A phenylalanine, with its broad nonpolar ring, stood out on a helix of the target, a DUF4911 domain-containing protein from Geobacteraceae. Around it lay tyrosines, aliphatic side chains, a serine and several glutamates. The binder was a helical miniprotein of 77 residues.

Target sequence: MKARFFKVERSQHAYLTFITESYEGLCTVSTVDNKNGIIRVIAPKGREDELEGLIHALQEEIGMEEIIDYE

Starting binder: SVETLRELARELPEPGDLPTIHPVRRELWQLAGPAVAAGEASPRRERAFRRAFRRIRRAGDRGDAERAVRIVEELEQ

The predicted pose of the binder on its target:
């Protein structure tokens, strides 16, 4: 299970959470740096293609910038 | 408004389109989402709102715009 990190404007964090929760069991989103707007996405194995499609759609809608090698 | 949501719902993408995070769900968010997120809604209202998001996602997957509108209407009651 691989954790992915994104920079997302803080005003979008609640919307992001509601959206991702609507895909029951697809992923868990948590804030890891509220001041800098960094969120973490963790997903169980088995639905990686669906998760990638959701992330791509969110990047287009709300401007999620993935941070490679965060930590 | 409900009328705006009905117009957006008539334009839902075909079933199976990946960008199903769609205008109807965004409009629902704008109607009540910030208040729910701020803790200004009852726990029952919050649960109903979260459930509406799931149901609208499923309706969009089926291309069922009328159901998406009905889901929003149920929440406002």
């Amino acid at each position: 299970m691989k954790a992915r990190f994104f920079k997302v404007e803080r005003s979008q964090h609640a919307y992001l959470t509601f959206i991702t929760e609507s895909y029951e069991g697809l992923c868990t989103v948590s804030t890891v740096d509220n001041k800098n707007g960094i969120i973490r996405v963790i997903a169980p194995k088995g639905r990686e293609d669906e998760l990638e499609g959701l992330i791509h759609a969110l990047q287009e809608e709300i401007g999620m910038e993935e941070i490679i090698d965060y930590e | 408004s409900v009328e705006t949501l009905r117009e957006l719902a008539r334009e839902l993408p075909e079933p199976g389109d990946l960008p199903t995070i769609h205008p109807v769900r965004r409009e629902l968010w704008q109607l009540a989402g910030p208040a729910v997120a701020a803790g200004e809604a009852s726990p029952r209202r919050e649960r109903a709102f979260r459930r509406a998001f799931r149901r609208i996602r499923r309706a969009g997957d089926r291309g069922d715009a009328e159901r998406a509108v009905r889901i929003v209407e149920e929440l406002e009651q």

All the complexes were computer models, and the binding outcomes were predicted from them, not measured. Each mutant was made from the best design so far, called the incumbent, and compared with it.

## Mutant 1: Arg25Leu

Arg25Leu removed a charge from binder helix 2. The starting design could not be placed reliably on the target, so the arginine's contacts were unknown. Should the binder carry Arg25Leu, the prediction ran, its affinity would hold steady. The leucine lay against target Ile19, but that contact apparently did too little, and the starting design stayed.

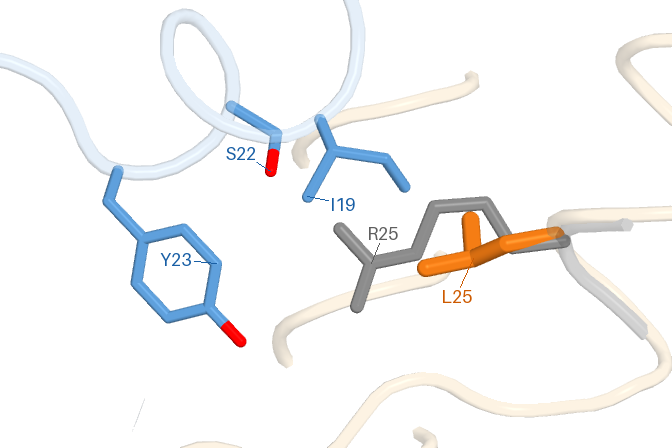
Binder Arg25Leu, with the old side chain in gray, the new one in orange, and target Ile19, Ser22 and Tyr23 in blue. The close-ups each come from a single predicted structure, whose polar contacts are dashed; the text counts only contacts that most of the models share.

## Mutant 2: Leu28Phe + Phe53Gly + Ala68Val

These mutations fell in binder helices 2, 4 and 5, again with no dependable earlier contacts. The mutant's affinity was estimated to be higher than the starting design's, and it became the incumbent. Binder Phe28 rested on target Phe18, Gly53 grazed target Phe18 and Ser22, and Val68 made no lasting contact. Adding one ring while removing another may have given target Phe18 both a partner and room, though no mutation could be credited alone.

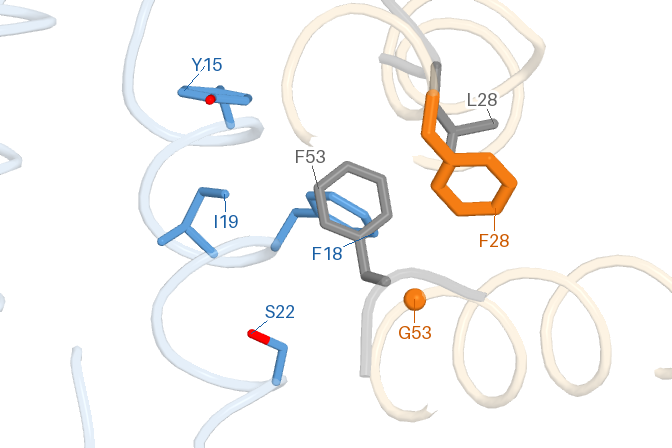
Binder Phe53Gly and Leu28Phe with target Tyr15, Phe18, Ile19 and Ser22.

## Mutant 3: Thr4Val

Thr4, in binder helix 1, had no regular partner on the target. With Thr4Val, the binder's predicted hold was unchanged. Valine found no partner either, probably explaining the indifference, and it was not kept.

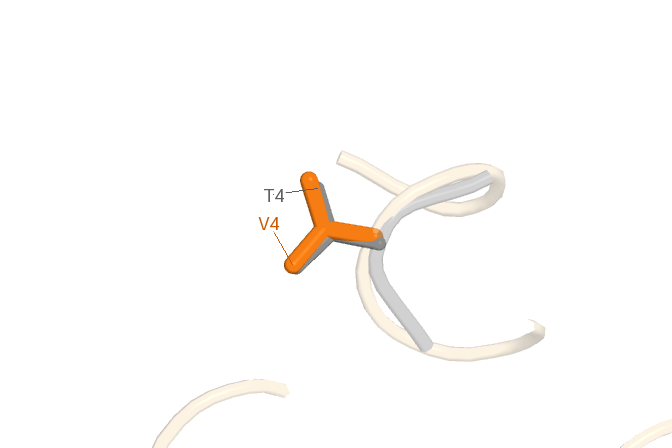
Binder Thr4Val, with no target residue near enough to draw.

## Mutant 4: Arg25Leu + Arg44Ser + Leu75Phe

Binder Arg25 now leaned on target Ile19 and hydrogen-bonded to target Ser22, while Arg44 and Leu75, in binder helices 4 and 5, made no stable contact. Carrying all three mutations, the binder was expected to attach more firmly, and they went forward.

Binder Leu25 nestled among target Phe18, Ile19, Ser22 and Tyr23, although binder Pro19 left target Gly53. Leucine plausibly suited this largely nonpolar patch. Since Arg25Leu had made no clear difference earlier, the gain may have depended on the remodeled surroundings or on its two companions.

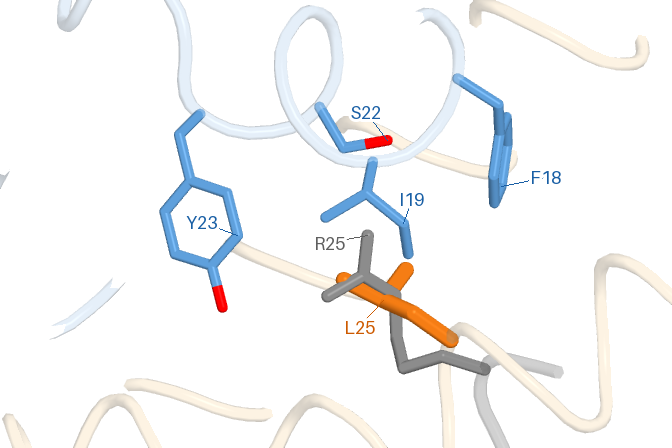
Binder Arg25Leu with target Phe18, Ile19, Ser22 and Tyr23.

## Mutant 5: Leu25Ser

Leu25Ser put a small polar residue where the binder's leucine met target Phe18, Ile19, Ser22 and Tyr23. Were the binder to carry it, affinity was predicted to stay about level, so leucine remained. Serine only brushed target Phe18 and Ile19, and binder Arg26 lost touch with target Tyr15. The thinner contacts did not explain the tie, which suggested that leucine's packing was dispensable.

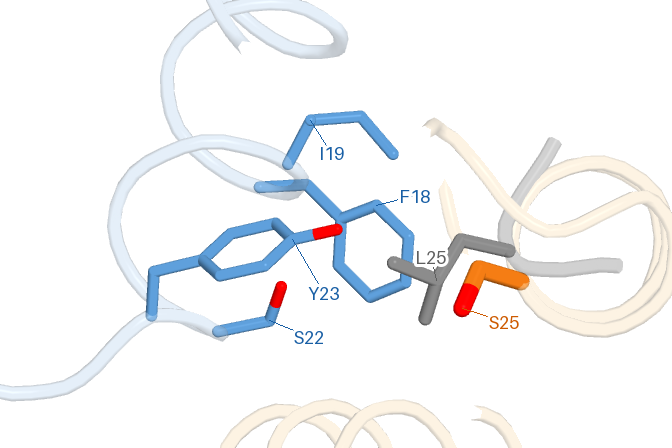
Binder Leu25Ser with target Phe18, Ile19, Ser22 and Tyr23.

## Mutant 6: Leu25Phe + Phe49Leu + Arg58Glu

Binder Leu25 occupied the same patch; in binder helix 4, Phe49 touched target Phe18 and Arg58 formed a salt bridge with target Glu24. This mutant's affinity was estimated to be far below the incumbent's, and it was discarded.

Binder Phe25 kept the patch except for target Tyr23, and Leu49 still reached target Phe18. However, binder Glu58 made no lasting contact, and Arg57 also lost its bridge to target Glu24. Placing an acid near an acid was a plausible cause, though the two size changes could have contributed.

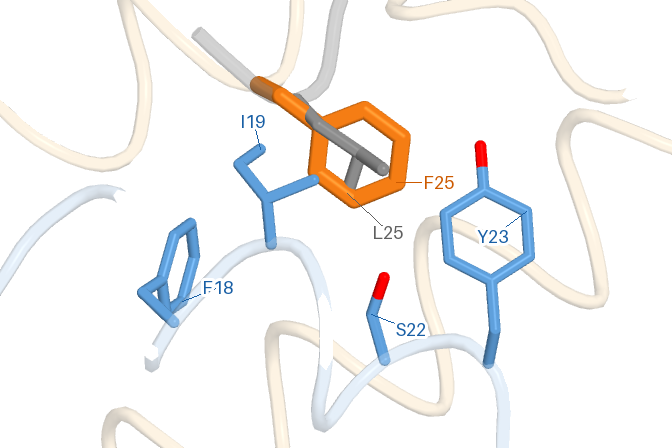
Binder Leu25Phe with target Phe18, Ile19, Ser22 and Tyr23.

## Mutant 7: Phe28Tyr

Phe28Tyr added a hydroxyl to the binder ring resting on target Phe18. With this mutation, the modeled hold loosened, so phenylalanine stayed. Tyrosine preserved the contact, binder Pro19 regained target Gly53, and binder His22 met target Leu58 and hydrogen-bonded to target Glu61. These additions did not account for the decline; perhaps the hydroxyl was costly to shield from water.

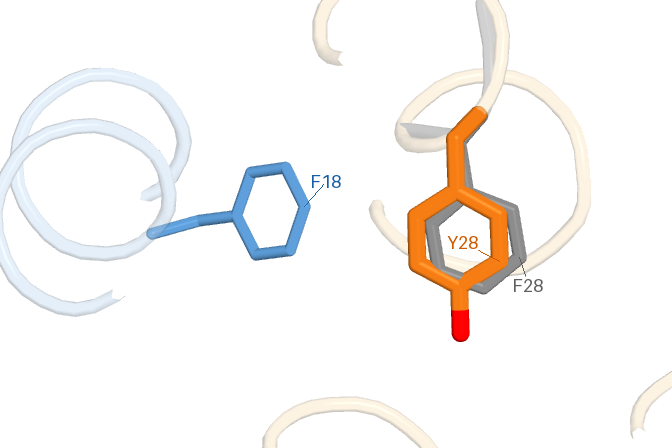
Binder Phe28Tyr with target Phe18.

## Mutant 8: Pro23Val + Leu25Phe + Arg57His

In binder helix 2, Pro23 had no consistent contact and Leu25 sat in its nonpolar patch. Binder Arg57 lay along target Ser22 and Tyr23, hydrogen-bonded to that serine's backbone and bridged to target Glu24. Carrying the three mutations, the binder was predicted to attach far less firmly, and none was kept.

No trustworthy binding arrangement emerged. Histidine, shorter and mostly uncharged, probably could not do all of arginine's jobs, but Leu25Phe, shared with mutant 6, was also suspect.

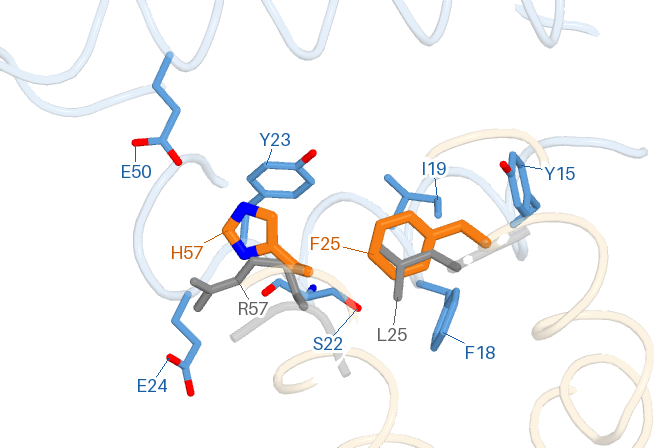
Binder Leu25Phe and Arg57His with target Tyr15, Phe18, Ile19, Ser22, Tyr23, Glu24 and Glu50.

## Mutant 9: Ile21Thr

Ile21, in binder helix 2, only skimmed target Tyr23. Should the binder carry Ile21Thr, the models indicated, its affinity would rise, and this mutant became the incumbent.

Threonine touched that tyrosine just as lightly. Next door, binder His22 gained a backbone hydrogen bond with target Tyr23 and a hydrogen bond to target Glu61, while binder Leu25 slipped off target Ile19. The benefit seemed indirect, with the smaller, polar residue perhaps letting its neighbor settle.

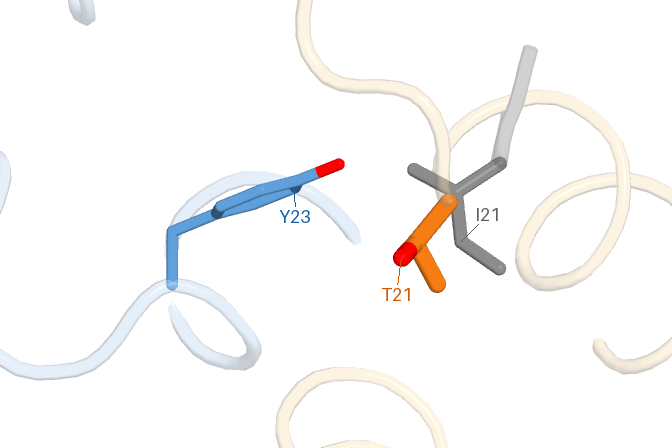
Binder Ile21Thr with target Tyr23.

## Mutant 10: Phe28Asp + Arg50Lys + Arg58Val

Binder Phe28 pressed on target Phe18, while in binder helix 4, Arg50 grazed target Glu21 and Arg58 paired with target Glu24. The mutant's estimated affinity was much lower than that of the incumbent, which stood. Its placement was too uncertain to assign contacts. Putting a charge against a nonpolar ring and deleting a salt bridge both looked more damaging than exchanging arginine for lysine.

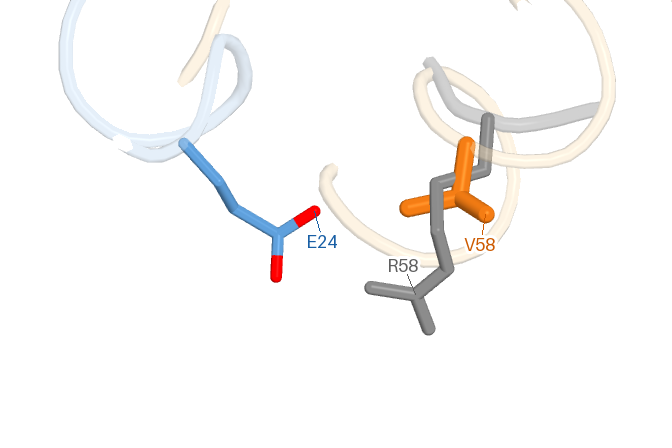
Binder Arg58Val with target Glu24, the mutant overlaid on the earlier design's pose.

## Mutant 11: Trp29Leu

Trp29, in binder helix 2, spanned target Ala14, Tyr15 and Phe18. With Trp29Leu, the computed hold loosened sharply, and tryptophan was retained. The models no longer settled on a convincing complex. Nonpolar character alone seemed insufficient, presumably because leucine could not cover the surface reached by tryptophan's fused rings.

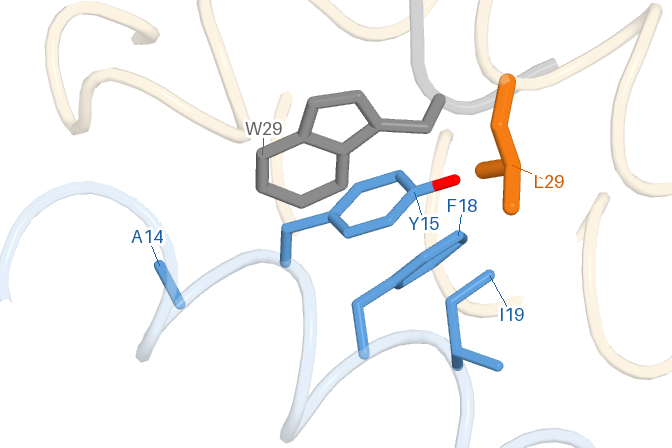
Binder Trp29Leu with target Ala14, Tyr15, Phe18 and Ile19.

## Mutant 12: Arg10Glu

Arg10Glu reversed a charge in binder helix 1, at a position without sustained target contact. Carrying it, the binder was expected to attach about as firmly, and the incumbent stayed. The glutamate also made no contact, and probably lay too far from the target's acids to matter.

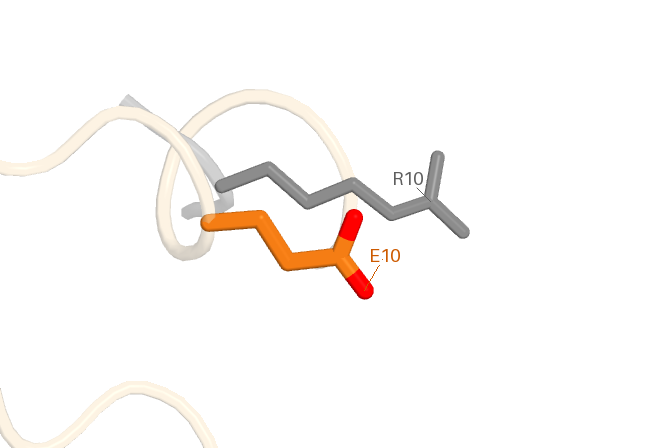
Binder Arg10Glu, with no target residue within drawing range.

## Mutant 13: Leu25Met + Phe28Leu + Arg54Ser

Binder Leu25 touched target Phe18, Ser22 and Tyr23, and binder Phe28 shared target Phe18. Arg54, in binder helix 4, lay against target Glu24 and formed a salt bridge with it. Were the binder to carry these mutations, its affinity was predicted to fall steeply, so they were dropped.

Binder Met25 reached target Phe18 and Ile19, and Leu28 still met target Phe18, but Ser54 merely brushed target Glu21, Ser22 and Glu24. Binder Arg57 lost its salt bridge and binder His22 its backbone hydrogen bond. Weaker charge pairing and the missing ring were both plausible causes.

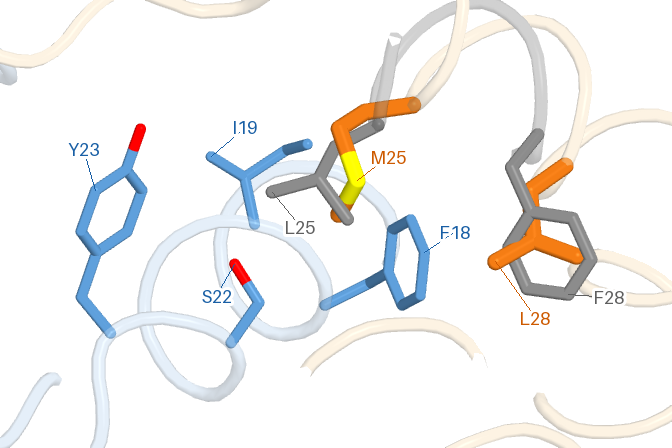
Binder Leu25Met and Phe28Leu with target Phe18, Ile19, Ser22 and Tyr23.

## Mutant 14: Trp29Asp

Trp29Asp replaced the binder's cover over target Ala14, Tyr15 and Phe18 with a short acid. Affinity was estimated to be far lower than the incumbent's, and the mutation was rejected. As with leucine, no reliable complex emerged, pointing to loss of the large aromatic surface as the likely common cause.

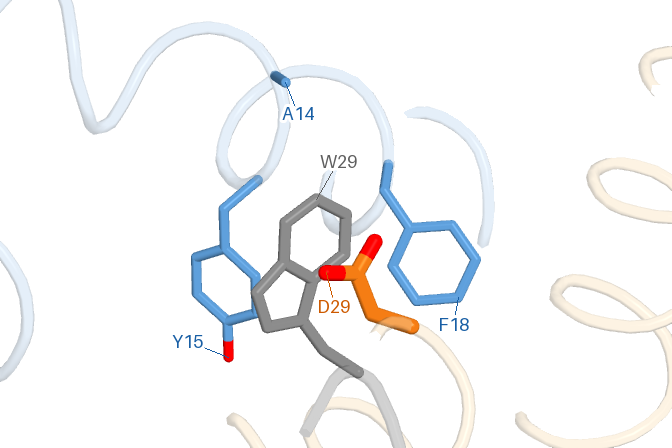
Binder Trp29Asp with target Ala14, Tyr15 and Phe18.

## Mutant 15: Leu25Ala + Arg57His + Arg58Gln

Binder Leu25 contacted target Phe18, Ser22 and Tyr23; binder Arg57 engaged the latter two and joined Arg58 in bridging to target Glu24. With these mutations, the predicted hold loosened greatly, and the incumbent remained.

The binder shifted. Its Ala25 skimmed target Phe18 and Ile19, its Gln58 had no stable partner, and its His57 lay against target Phe18, Ile19, Ser22 and Tyr23, hydrogen-bonding to the serine. Binder Pro19 and Thr20 found new contacts, but binder His22 lost those with target Ile19, Tyr23 and Glu61. The new packing apparently could not make up for these losses and the missing salt bridges.

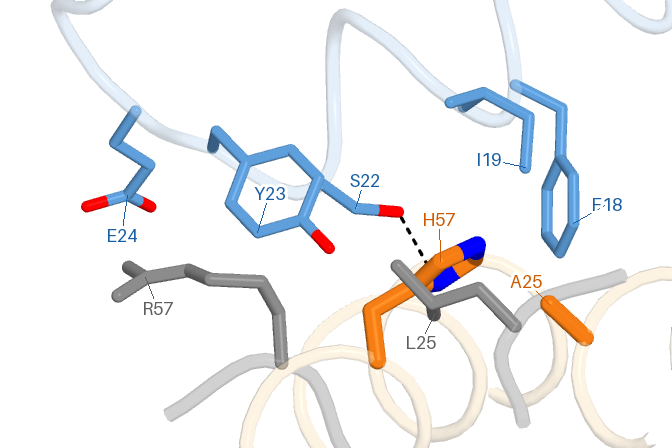
Binder Arg57His and Leu25Ala with target Phe18, Ile19, Ser22, Tyr23 and Glu24.

## Mutant 16: Pro23Arg

Pro23, in binder helix 2, made no persistent target contact. Carrying Pro23Arg, the binder was predicted to attach more firmly, and the mutation was adopted.

Arginine made no lasting contact either. Instead, binder Leu18 gained target Tyr23 and Leu54, and binder His22 traded its backbone hydrogen bond with target Tyr23 for a hydrogen bond to target Tyr15. Removing proline's backbone constraint may have let the helix seat better, or the added positive charge may have suited the acidic target.

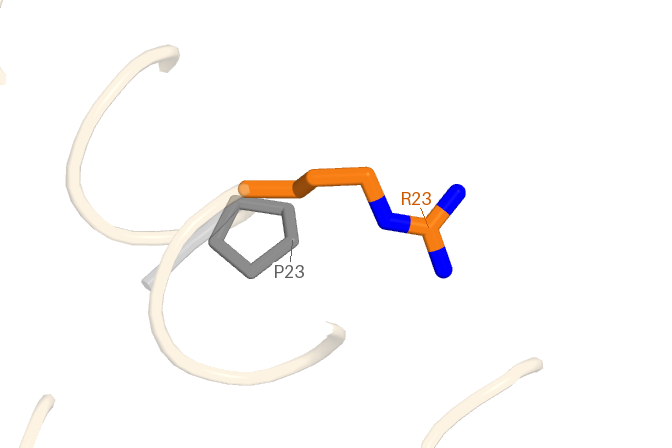
Binder Pro23Arg, with no target residue close enough to show.

## Mutant 17: Arg54Phe

Binder Arg54 offered target Glu24 both packing and a salt bridge. Should the binder carry Arg54Phe, the calculation suggested, its affinity would plunge, so arginine stayed. The ring still touched the glutamate but could not pair with its charge. Binder Arg57 and Arg58 lost their bridges to it too, as did binder Arg50 with target Glu21, suggesting that the arginines worked as a network.

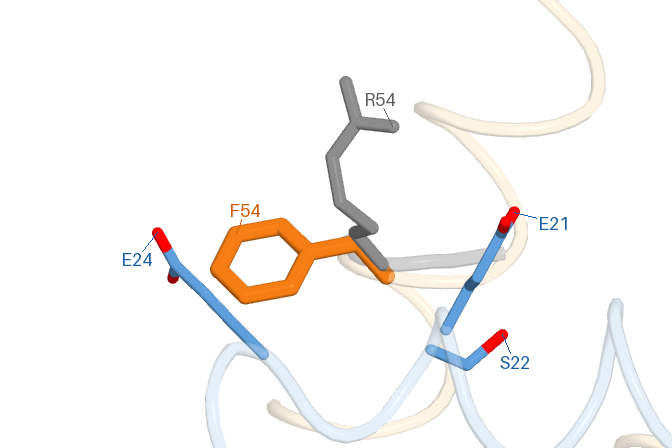
Binder Arg54Phe with target Glu21, Ser22 and Glu24.

## Mutant 18: Gly53Ser

Gly53, in binder helix 4, lay just within reach of target Phe18 and Ser22. The Gly53Ser mutant's affinity was estimated to be lower than the incumbent's, and glycine was kept. Serine pressed against target Phe18, so even a small polar side chain may have crowded the ring or buried a hydroxyl unfavorably.

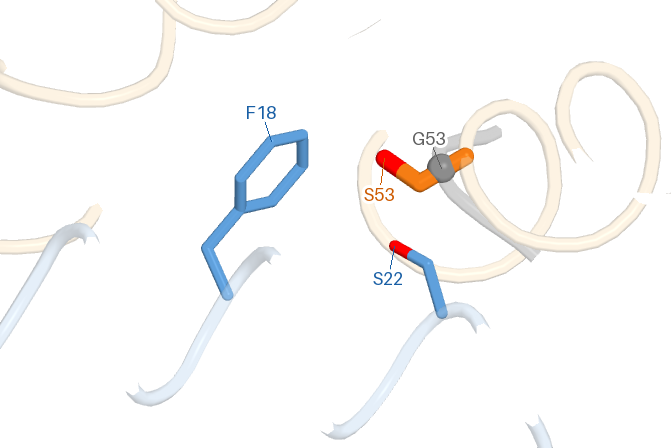
Binder Gly53Ser with target Phe18 and Ser22.

## Mutant 19: Leu8Gln + Glu73Asp + Glu74Asp

Leu8, in binder helix 1, and Glu73 and Glu74, in binder helix 5, had no regular target partners. With these mutations, the modeled hold was essentially unchanged, and they were not adopted. The replacements also stayed off the interface, the likely reason they mattered so little.

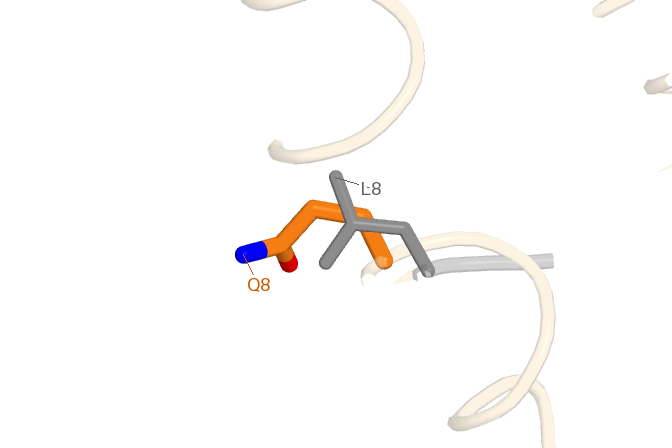
Binder Leu8Gln, with no target residue near enough to appear.

## The resulting design

Mutant 16 was the best overall, with a confidently modeled interface and far better predicted binding than the start. It carried Ile21Thr + Pro23Arg + Arg25Leu + Leu28Phe + Arg44Ser + Phe53Gly + Ala68Val + Leu75Phe.

Final binder: SVETLRELARELPEPGDLPTTHRVLREFWQLAGPAVAAGEASPSRERAFRRAGRRIRRAGDRGDAERVVRIVEEFEQ

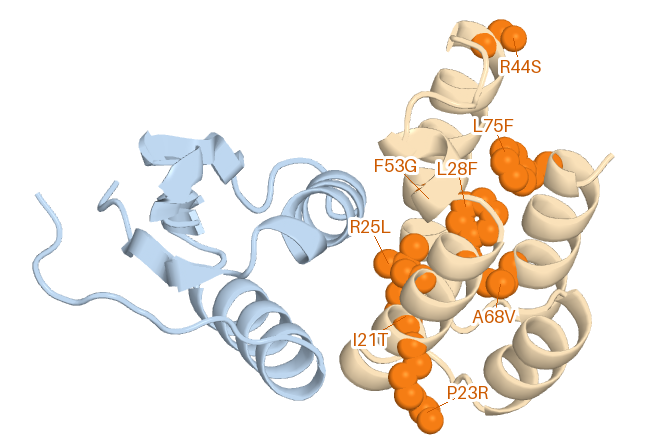
The whole final complex, with the target in pale blue, the binder in pale orange and side chains that differ from the start as orange spheres.

The predictions favored an aromatic enclosure for target Phe18, built from binder Phe28, Trp29 and Phe49, with glycine leaving room at binder position 53. Single mutations supported Trp29, Phe28 and Gly53, whereas Phe49 was never changed alone. Binder Leu25 lined the same patch, though serine was tolerated there.

They also favored positive side chains facing the target's acids: binder Arg54, Arg57 and Arg58 around target Glu24, and binder Arg50 beside target Glu21. Of these, only Arg54 was tested in isolation. Early in binder helix 2, Thr21 and Arg23 were preferred, probably for indirect reasons, as nearby Leu18 met target Tyr23 and Leu54 and binder His22 hydrogen-bonded to target Tyr15 and Glu61.

Mutations confined to binder helices 1 and 5 made little predicted difference. What the predictions disfavored in the binder was shrinking Trp29, adding a hydroxyl at position 28, filling the space at position 53, or stripping positive charge from the face that met target Glu24.